Scientist: The target is a bacterial protein tyrosine phosphatase: MPAVLFVCMGNICRSPTAEGVFRERVRASGLGEAIHTDSAGTHDYHIGKRPDPRSHTEAQSRGVDISDLRARQVDSHDFEFFDYLLAMDEANYDWLIAEAPSALRARIHPFLRFAPDVPERWVPDPYFGGDAGFRHVFDLVEAASDGLLAELCQRYSLV

The starting design is a 65-residue minibinder: MTELEKVLDDIPFLFPQARYYIRHRARKVKEDPSDENRRKAIETVEEYAEIKDRLFERLIEVLRQ

Predicted complex (target, then binder):
Amino acid sequence: MPAVLFVCMGNICRSPTAEGVFRERVRASGLGEAIHTDSAGTHDYHIGKRPDPRSHTEAQSRGVDISDLRARQVDSHDFEFFDYLLAMDEANYDWLIAEAPSALRARIHPFLRFAPDVPERWVPDPYFGGDAGFRHVFDLVEAASDGLLAELCQRYSLV
Amino acid sequence: MTELEKVLDDIPFLFPQARYYIRHRARKVKEDPSDENRRKAIETVEEYAEIKDRLFERLIEVLRQ
């Protein structure tokens, strides 16, 4: 059963959005028992918090429920447990590479690798931006989630 | 939650976020001290200086109401 971890800095804006969108895609495809989905942050400032209200509002407007999610920090066991660790931005990617055992670095990917048709390579941190930033994050997350699901289905022969 | 409390809730995260992204850019400059990497690092500092100014301007605005 493939396991996927979405990673940003605080685990309240980008990575819980990615977890919510992706798990809804997985459930809608009938694969809820075949793919494990989670998210975490590189830092501990928000541990235990609900998703940012702006992320929750945008998710709700798109029919995605993230209200059950709570922030946590990446721990050392995550590198062995998750087959894919998906970095939202370059700082998240480099942080994960530095923290991972060298043998497990191949599991770490830019999330937008799975959205090859978008021009962006990274999902920007929306925290200090306006509402358009949260909408933009959601658009990028949806595109990459579709590509990630397609890759997992192909790689793991899921139907 | 009052408007003041919303702005005050953002303050604790300004400097940790700035530190995270500036440190990342500083590491890139240390690895490759090109003009491009220096420019990106400086731009990141400038971005957070602007965010700080906007946040404090909003605090002043709320307190004047």

Where do they meet?

Colleague: All structures and binding changes here are computed predictions, not laboratory measurements. The binder's first helix lies across target loops bearing Met9, Tyr45, Asp125, Tyr127 and Phe128, and reaches a helix carrying the acidic Glu90 and Asp94.

Scientist: What happens with Leu14Tyr and Lys28Glu, both in that first helix?

Colleague: Predicted affinity falls sharply. Binder Leu14 originally rests against target Phe128, while Lys28 forms salt bridges with target Glu90 and Asp94. This candidate cannot be placed reliably. Charge repulsion is plausible, but either substitution could be responsible.

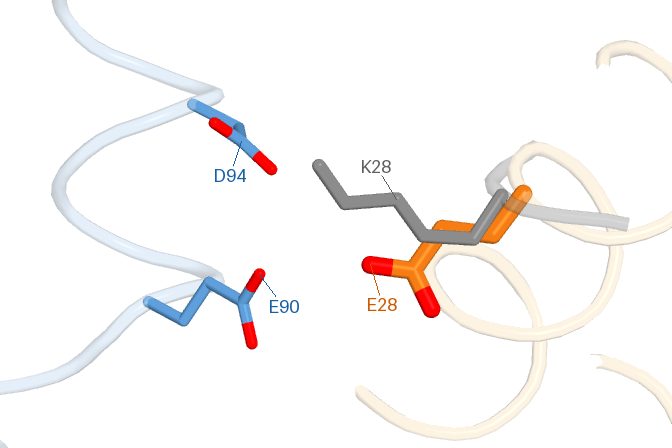
Lys28Glu is overlaid on the earlier pose near target Glu90 and Asp94, with the old side chain gray, the new one orange and target residues blue. The close-ups each come from a single predicted structure, whose polar contacts are dashed; the text goes by what most predictions agree on, which may be fewer bonds.

Scientist: And Lys28Val alone?

Colleague: It is expected to hurt badly, so the starting design remains the current lead. Again no dependable pose emerges. Valine cannot form lysine's salt bridges, which suggests that the acidic patch needs a positive partner.

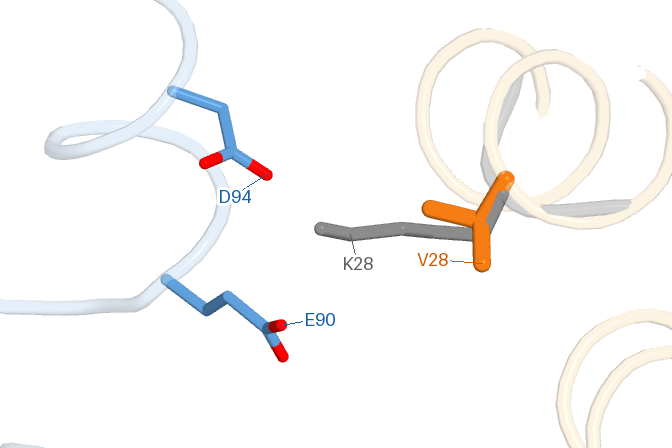
Lys28Val is overlaid on the earlier pose beside target Glu90 and Asp94.

Scientist: What about Pro12Gly, earlier in the helix?

Colleague: Predicted binding is improved, and this becomes the current lead. Proline has no steady target contact, whereas glycine's backbone hydrogen-bonds to target Tyr45. Binder Phe13, Tyr20 and Arg54 also gain contacts with target Met9, Thr42 and Phe128, respectively. Removing the rigid ring may let the helix settle more favorably.

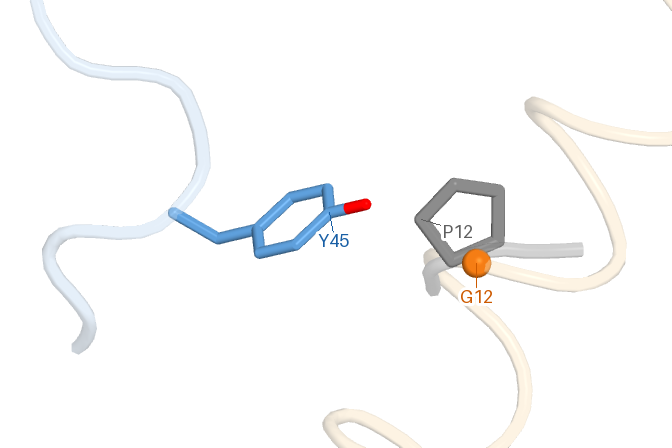
Pro12Gly is shown with target Tyr45.

Scientist: How does Pro16Met fare?

Colleague: Predicted binding is essentially unchanged, so it is not kept. Methionine retains proline's contact with target Tyr45 and adds Met9 and His43. However, binder Gly12 loses its bond to Tyr45 and Tyr20 leaves target Thr42, perhaps cancelling the gain.

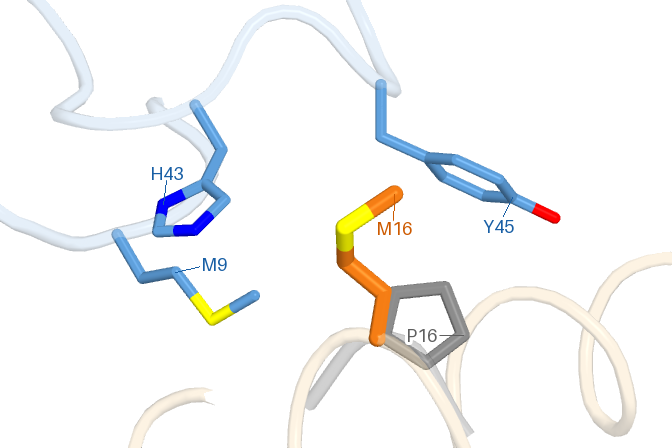
Pro16Met is shown with target Met9, His43 and Tyr45.

Scientist: What does Gln17Asn do?

Colleague: It is predicted to destabilize the complex greatly and is dropped. Binder Gln17 lies against target Met9 and Phe128 and hydrogen-bonds to Asp125. The asparagine candidate has no trustworthy pose, but its amide, on a chain one carbon shorter, may simply fail to reach.

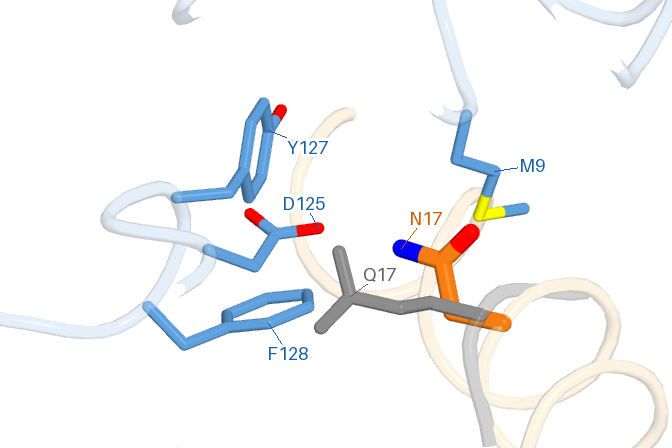
Gln17Asn is overlaid on the earlier pose among target Met9, Asp125, Tyr127 and Phe128.

Scientist: And Pro16Tyr together with His24Leu?

Colleague: The pair underperforms the current lead by a wide margin in silico. Tyr16 keeps target Tyr45 and adds Met9, His43 and a hydrogen bond to Asp44. Leu24 still touches target Glu90 and Ala91 but loses histidine's contact and hydrogen bond with Asp94. The contacts recently gained by binder Gly12, Phe13 and Tyr20 also vanish. Neither substitution can be blamed alone, and neither is kept.

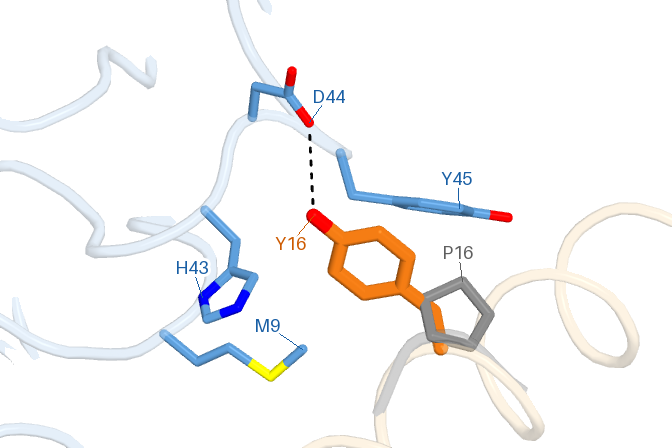
Pro16Tyr is shown with target Met9, His43, Asp44 and Tyr45.

Scientist: What about Tyr20His, a turn further along from position 16?

Colleague: Predicted affinity falls steeply, so tyrosine stays. It sits against target Met9, Thr42 and Ala91 and hydrogen-bonds to Thr42 and Asn92. Histidine touches Met9, His43 and Ala91 without those bonds, and binder Tyr21 loses its packing against target Asp89. A smaller, more polar ring may suit this partly nonpolar surface poorly.

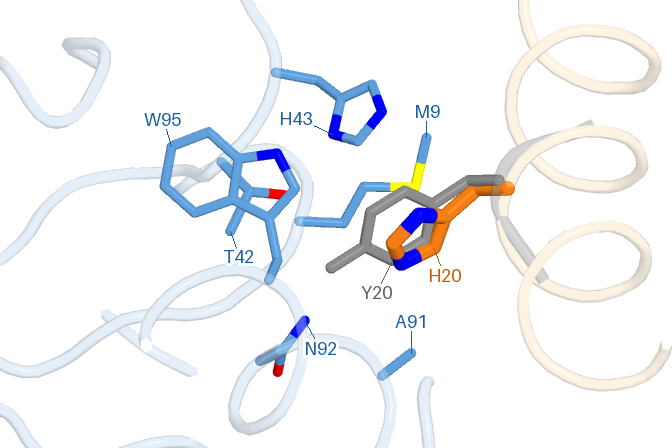
Tyr20His is shown with target Met9, Thr42, His43, Ala91, Asn92 and Trp95.

Scientist: How do Asp9Glu and Phe13Trp do together?

Colleague: Predicted affinity rises, making this candidate the current lead. Tryptophan keeps phenylalanine's contacts with target Met9, Tyr45, His46, Tyr127 and Phe128 and adds Gly10. Binder Asp9 only grazes Tyr45, while Glu9 also brushes target Lys49. The larger ring may fill the space between the loops better, though the credit belongs to the pair.

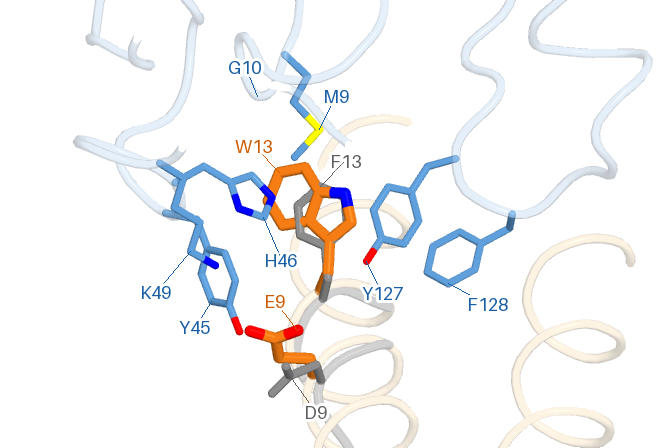
Phe13Trp and Asp9Glu are shown with target Met9, Gly10, Tyr45, His46, Lys49, Tyr127 and Phe128.

Scientist: And Leu14Val with Tyr20Phe?

Colleague: Predicted binding is about the same, and neither is carried forward. Valine meets target Phe128 as leucine does, and binder Asp10 now touches it too. Phe20 loses the hydrogen bonds to target Asn92 but keeps Met9, His43 and Ala91 and adds Trp95. The ring may matter more than the hydroxyl.

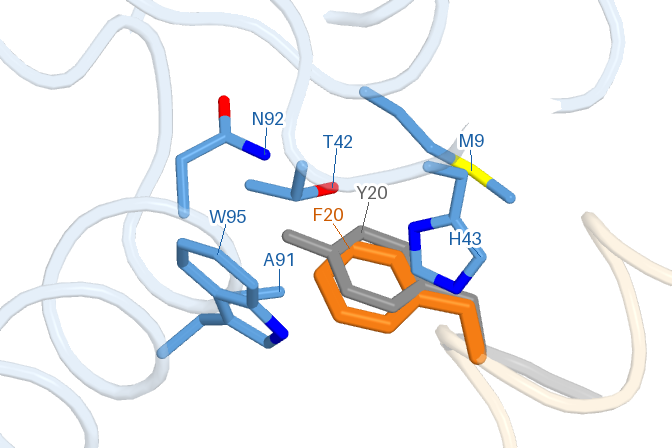
Tyr20Phe is shown with target Met9, Thr42, His43, Ala91, Asn92 and Trp95.

Scientist: What does His24Asn do, opposite the acidic helix?

Colleague: It is expected neither to help nor to hurt, so histidine stays. Asparagine gives up packing against target Glu90 and Asp94 but retains the Ala91 contact and the Asp94 hydrogen bond. Binder Tyr20 also gains target Trp95. A smaller polar group appears sufficient.

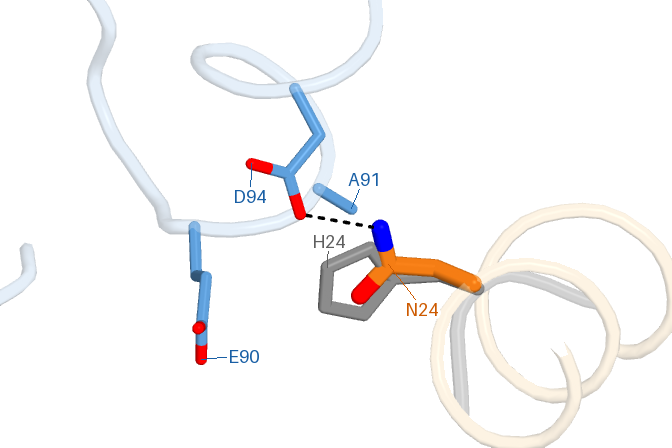
His24Asn is shown with target Glu90, Ala91 and Asp94.

Scientist: And His24Tyr?

Colleague: Predicted binding is reduced, and the current lead stands. Tyrosine touches the same target residues as histidine but hydrogen-bonds to Glu90 instead of Asp94. Binder Lys28 loses its packing and salt bridge with Glu90, although these shifts do not establish the cause.

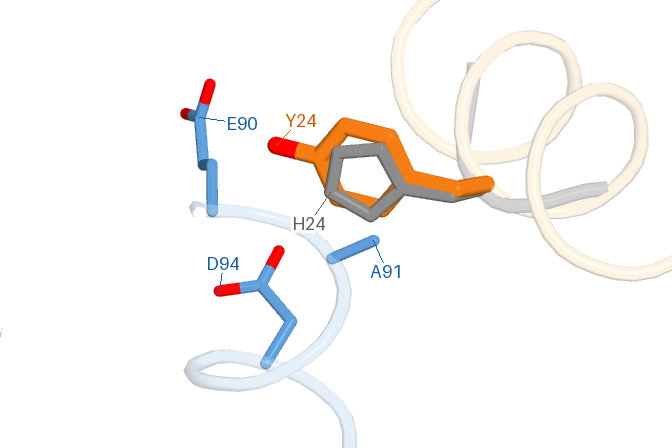
His24Tyr is shown with target Glu90, Ala91 and Asp94.

Scientist: What about Leu55Phe, in the binder's second helix?

Colleague: Predicted affinity hardly moves, so leucine remains. Either side chain leans against target Phe128, and an aromatic ring seems to offer nothing extra.

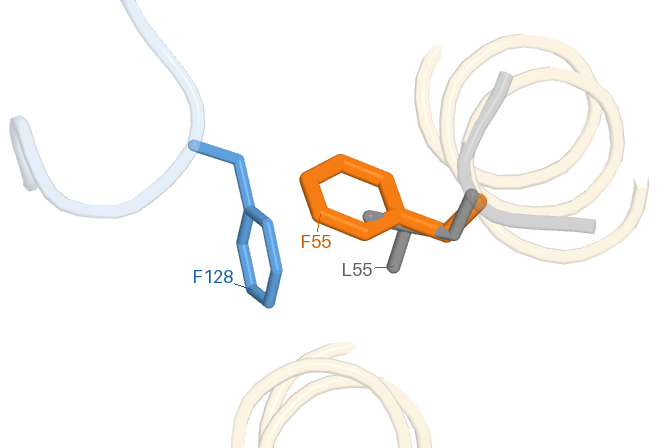
Leu55Phe is shown with target Phe128.

Scientist: How does His24Phe compare?

Colleague: It roughly matches the current lead in silico and is not adopted. Phenylalanine keeps contact with target Glu90, Ala91 and Asp94 without histidine's hydrogen bond, so that bond looks dispensable. Binder Lys28 loses Glu90 here too, so that loss alone cannot explain tyrosine's result. Its hydroxyl may be the difficulty.

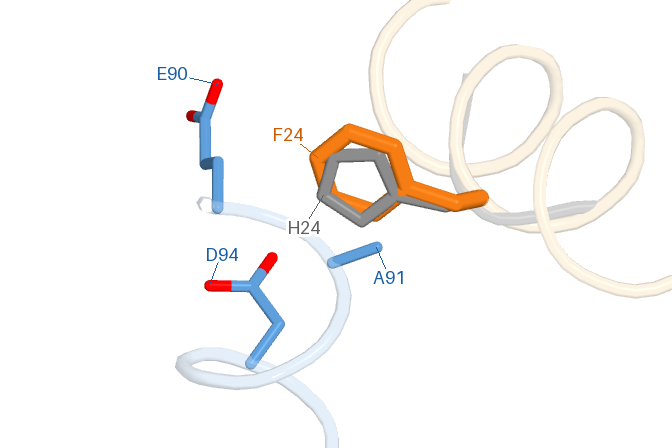
His24Phe is shown with target Glu90, Ala91 and Asp94.

Scientist: And Pro16Ala?

Colleague: It is predicted to stabilize the complex and joins the current lead. Alanine gives up proline's contact with target Tyr45 and only skims Met9. Meanwhile, binder Glu9 gains a backbone hydrogen bond to Tyr45, and Tyr20 reaches target Trp95. Alanine favors helices and, being smaller than methionine, may relieve proline's strain without displacing its neighbors.

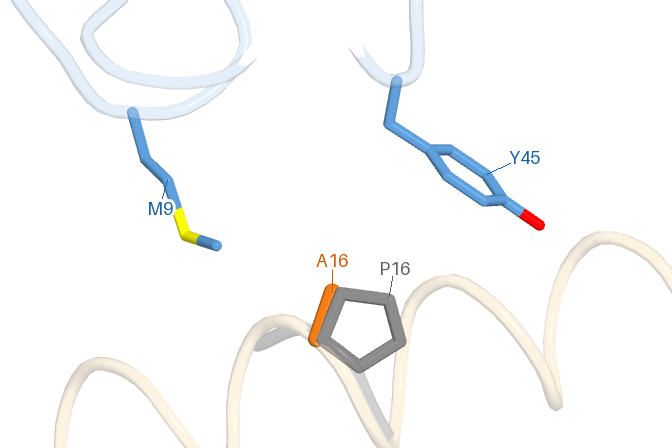
Pro16Ala is shown with target Met9 and Tyr45.

Scientist: What does Tyr20Phe do by itself?

Colleague: Predicted binding is effectively unchanged, and tyrosine is retained. The bonds to target Asn92 disappear, but the ring still meets Met9, His43, Ala91 and Trp95, and binder Tyr21 gains Met9. This suggests that lost hydrogen bonds alone do not explain the Tyr20His result.

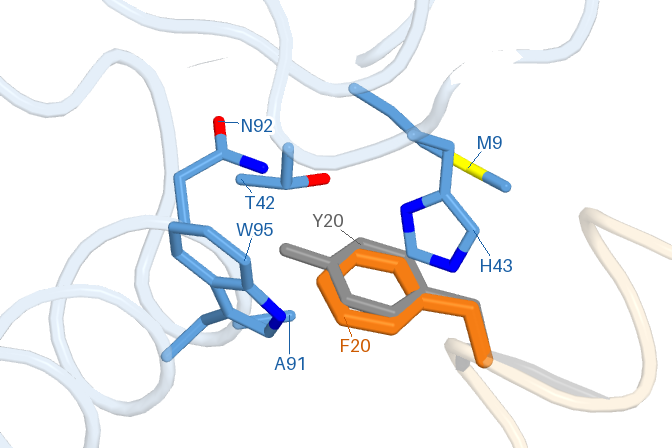
Tyr20Phe is shown among target Met9, Thr42, His43, Ala91, Asn92 and Trp95.

Scientist: And His24Asn on this background?

Colleague: Predicted affinity stays about level, so the current lead holds. As before, asparagine packs less extensively than histidine but preserves the contact with target Ala91 and the hydrogen bond to Asp94.

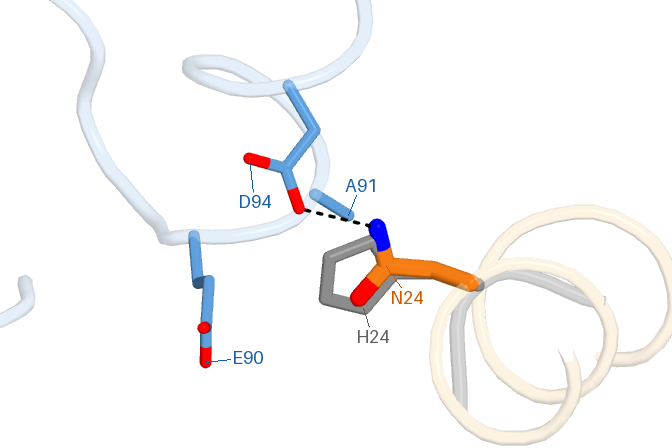
His24Asn is shown beside target Glu90, Ala91 and Asp94.

Scientist: Which design comes out best overall?

Colleague: The one carrying Asp9Glu, Pro12Gly, Phe13Trp and Pro16Ala. It far outperforms the start in silico, with a confidently predicted interface. Its sequence is: MTELEKVLEDIGWLFAQARYYIRHRARKVKEDPSDENRRKAIETVEEYAEIKDRLFERLIEVLRQ

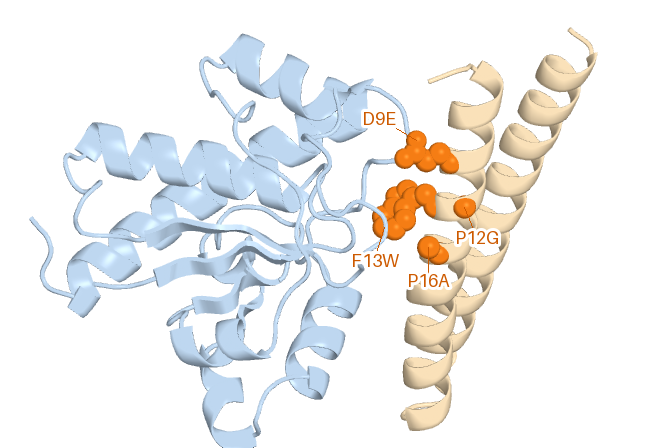
The whole final complex shows the target in pale blue and the binder in pale orange, with side chains that differ from the start as orange spheres.

Scientist: So what does this target want from a binder?

Colleague: The predictions favor a helix with a large aromatic at 13 among the target's loops, glutamine at 17 reaching target Asp125, tyrosine or phenylalanine at 20, and lysine at 28 facing target Glu90 and Asp94. They prefer glycine at 12 and alanine at 16 to proline, and accept histidine, asparagine or phenylalanine at 24.

In the final model, binder Glu9 and Arg25 form salt bridges with target Lys49 and Glu90, respectively. Binder Asp10 hydrogen-bonds to target Tyr127, and binder Tyr21 to target Arg14, Asp89 and Asp125, while nonpolar residues at 14, 51 and 55 surround target Phe128. How much each of these contributes is unresolved.

The predictions argue against shortening the binder's Gln17, removing the positive charge at 28, or placing histidine at 20 or tyrosine at 24.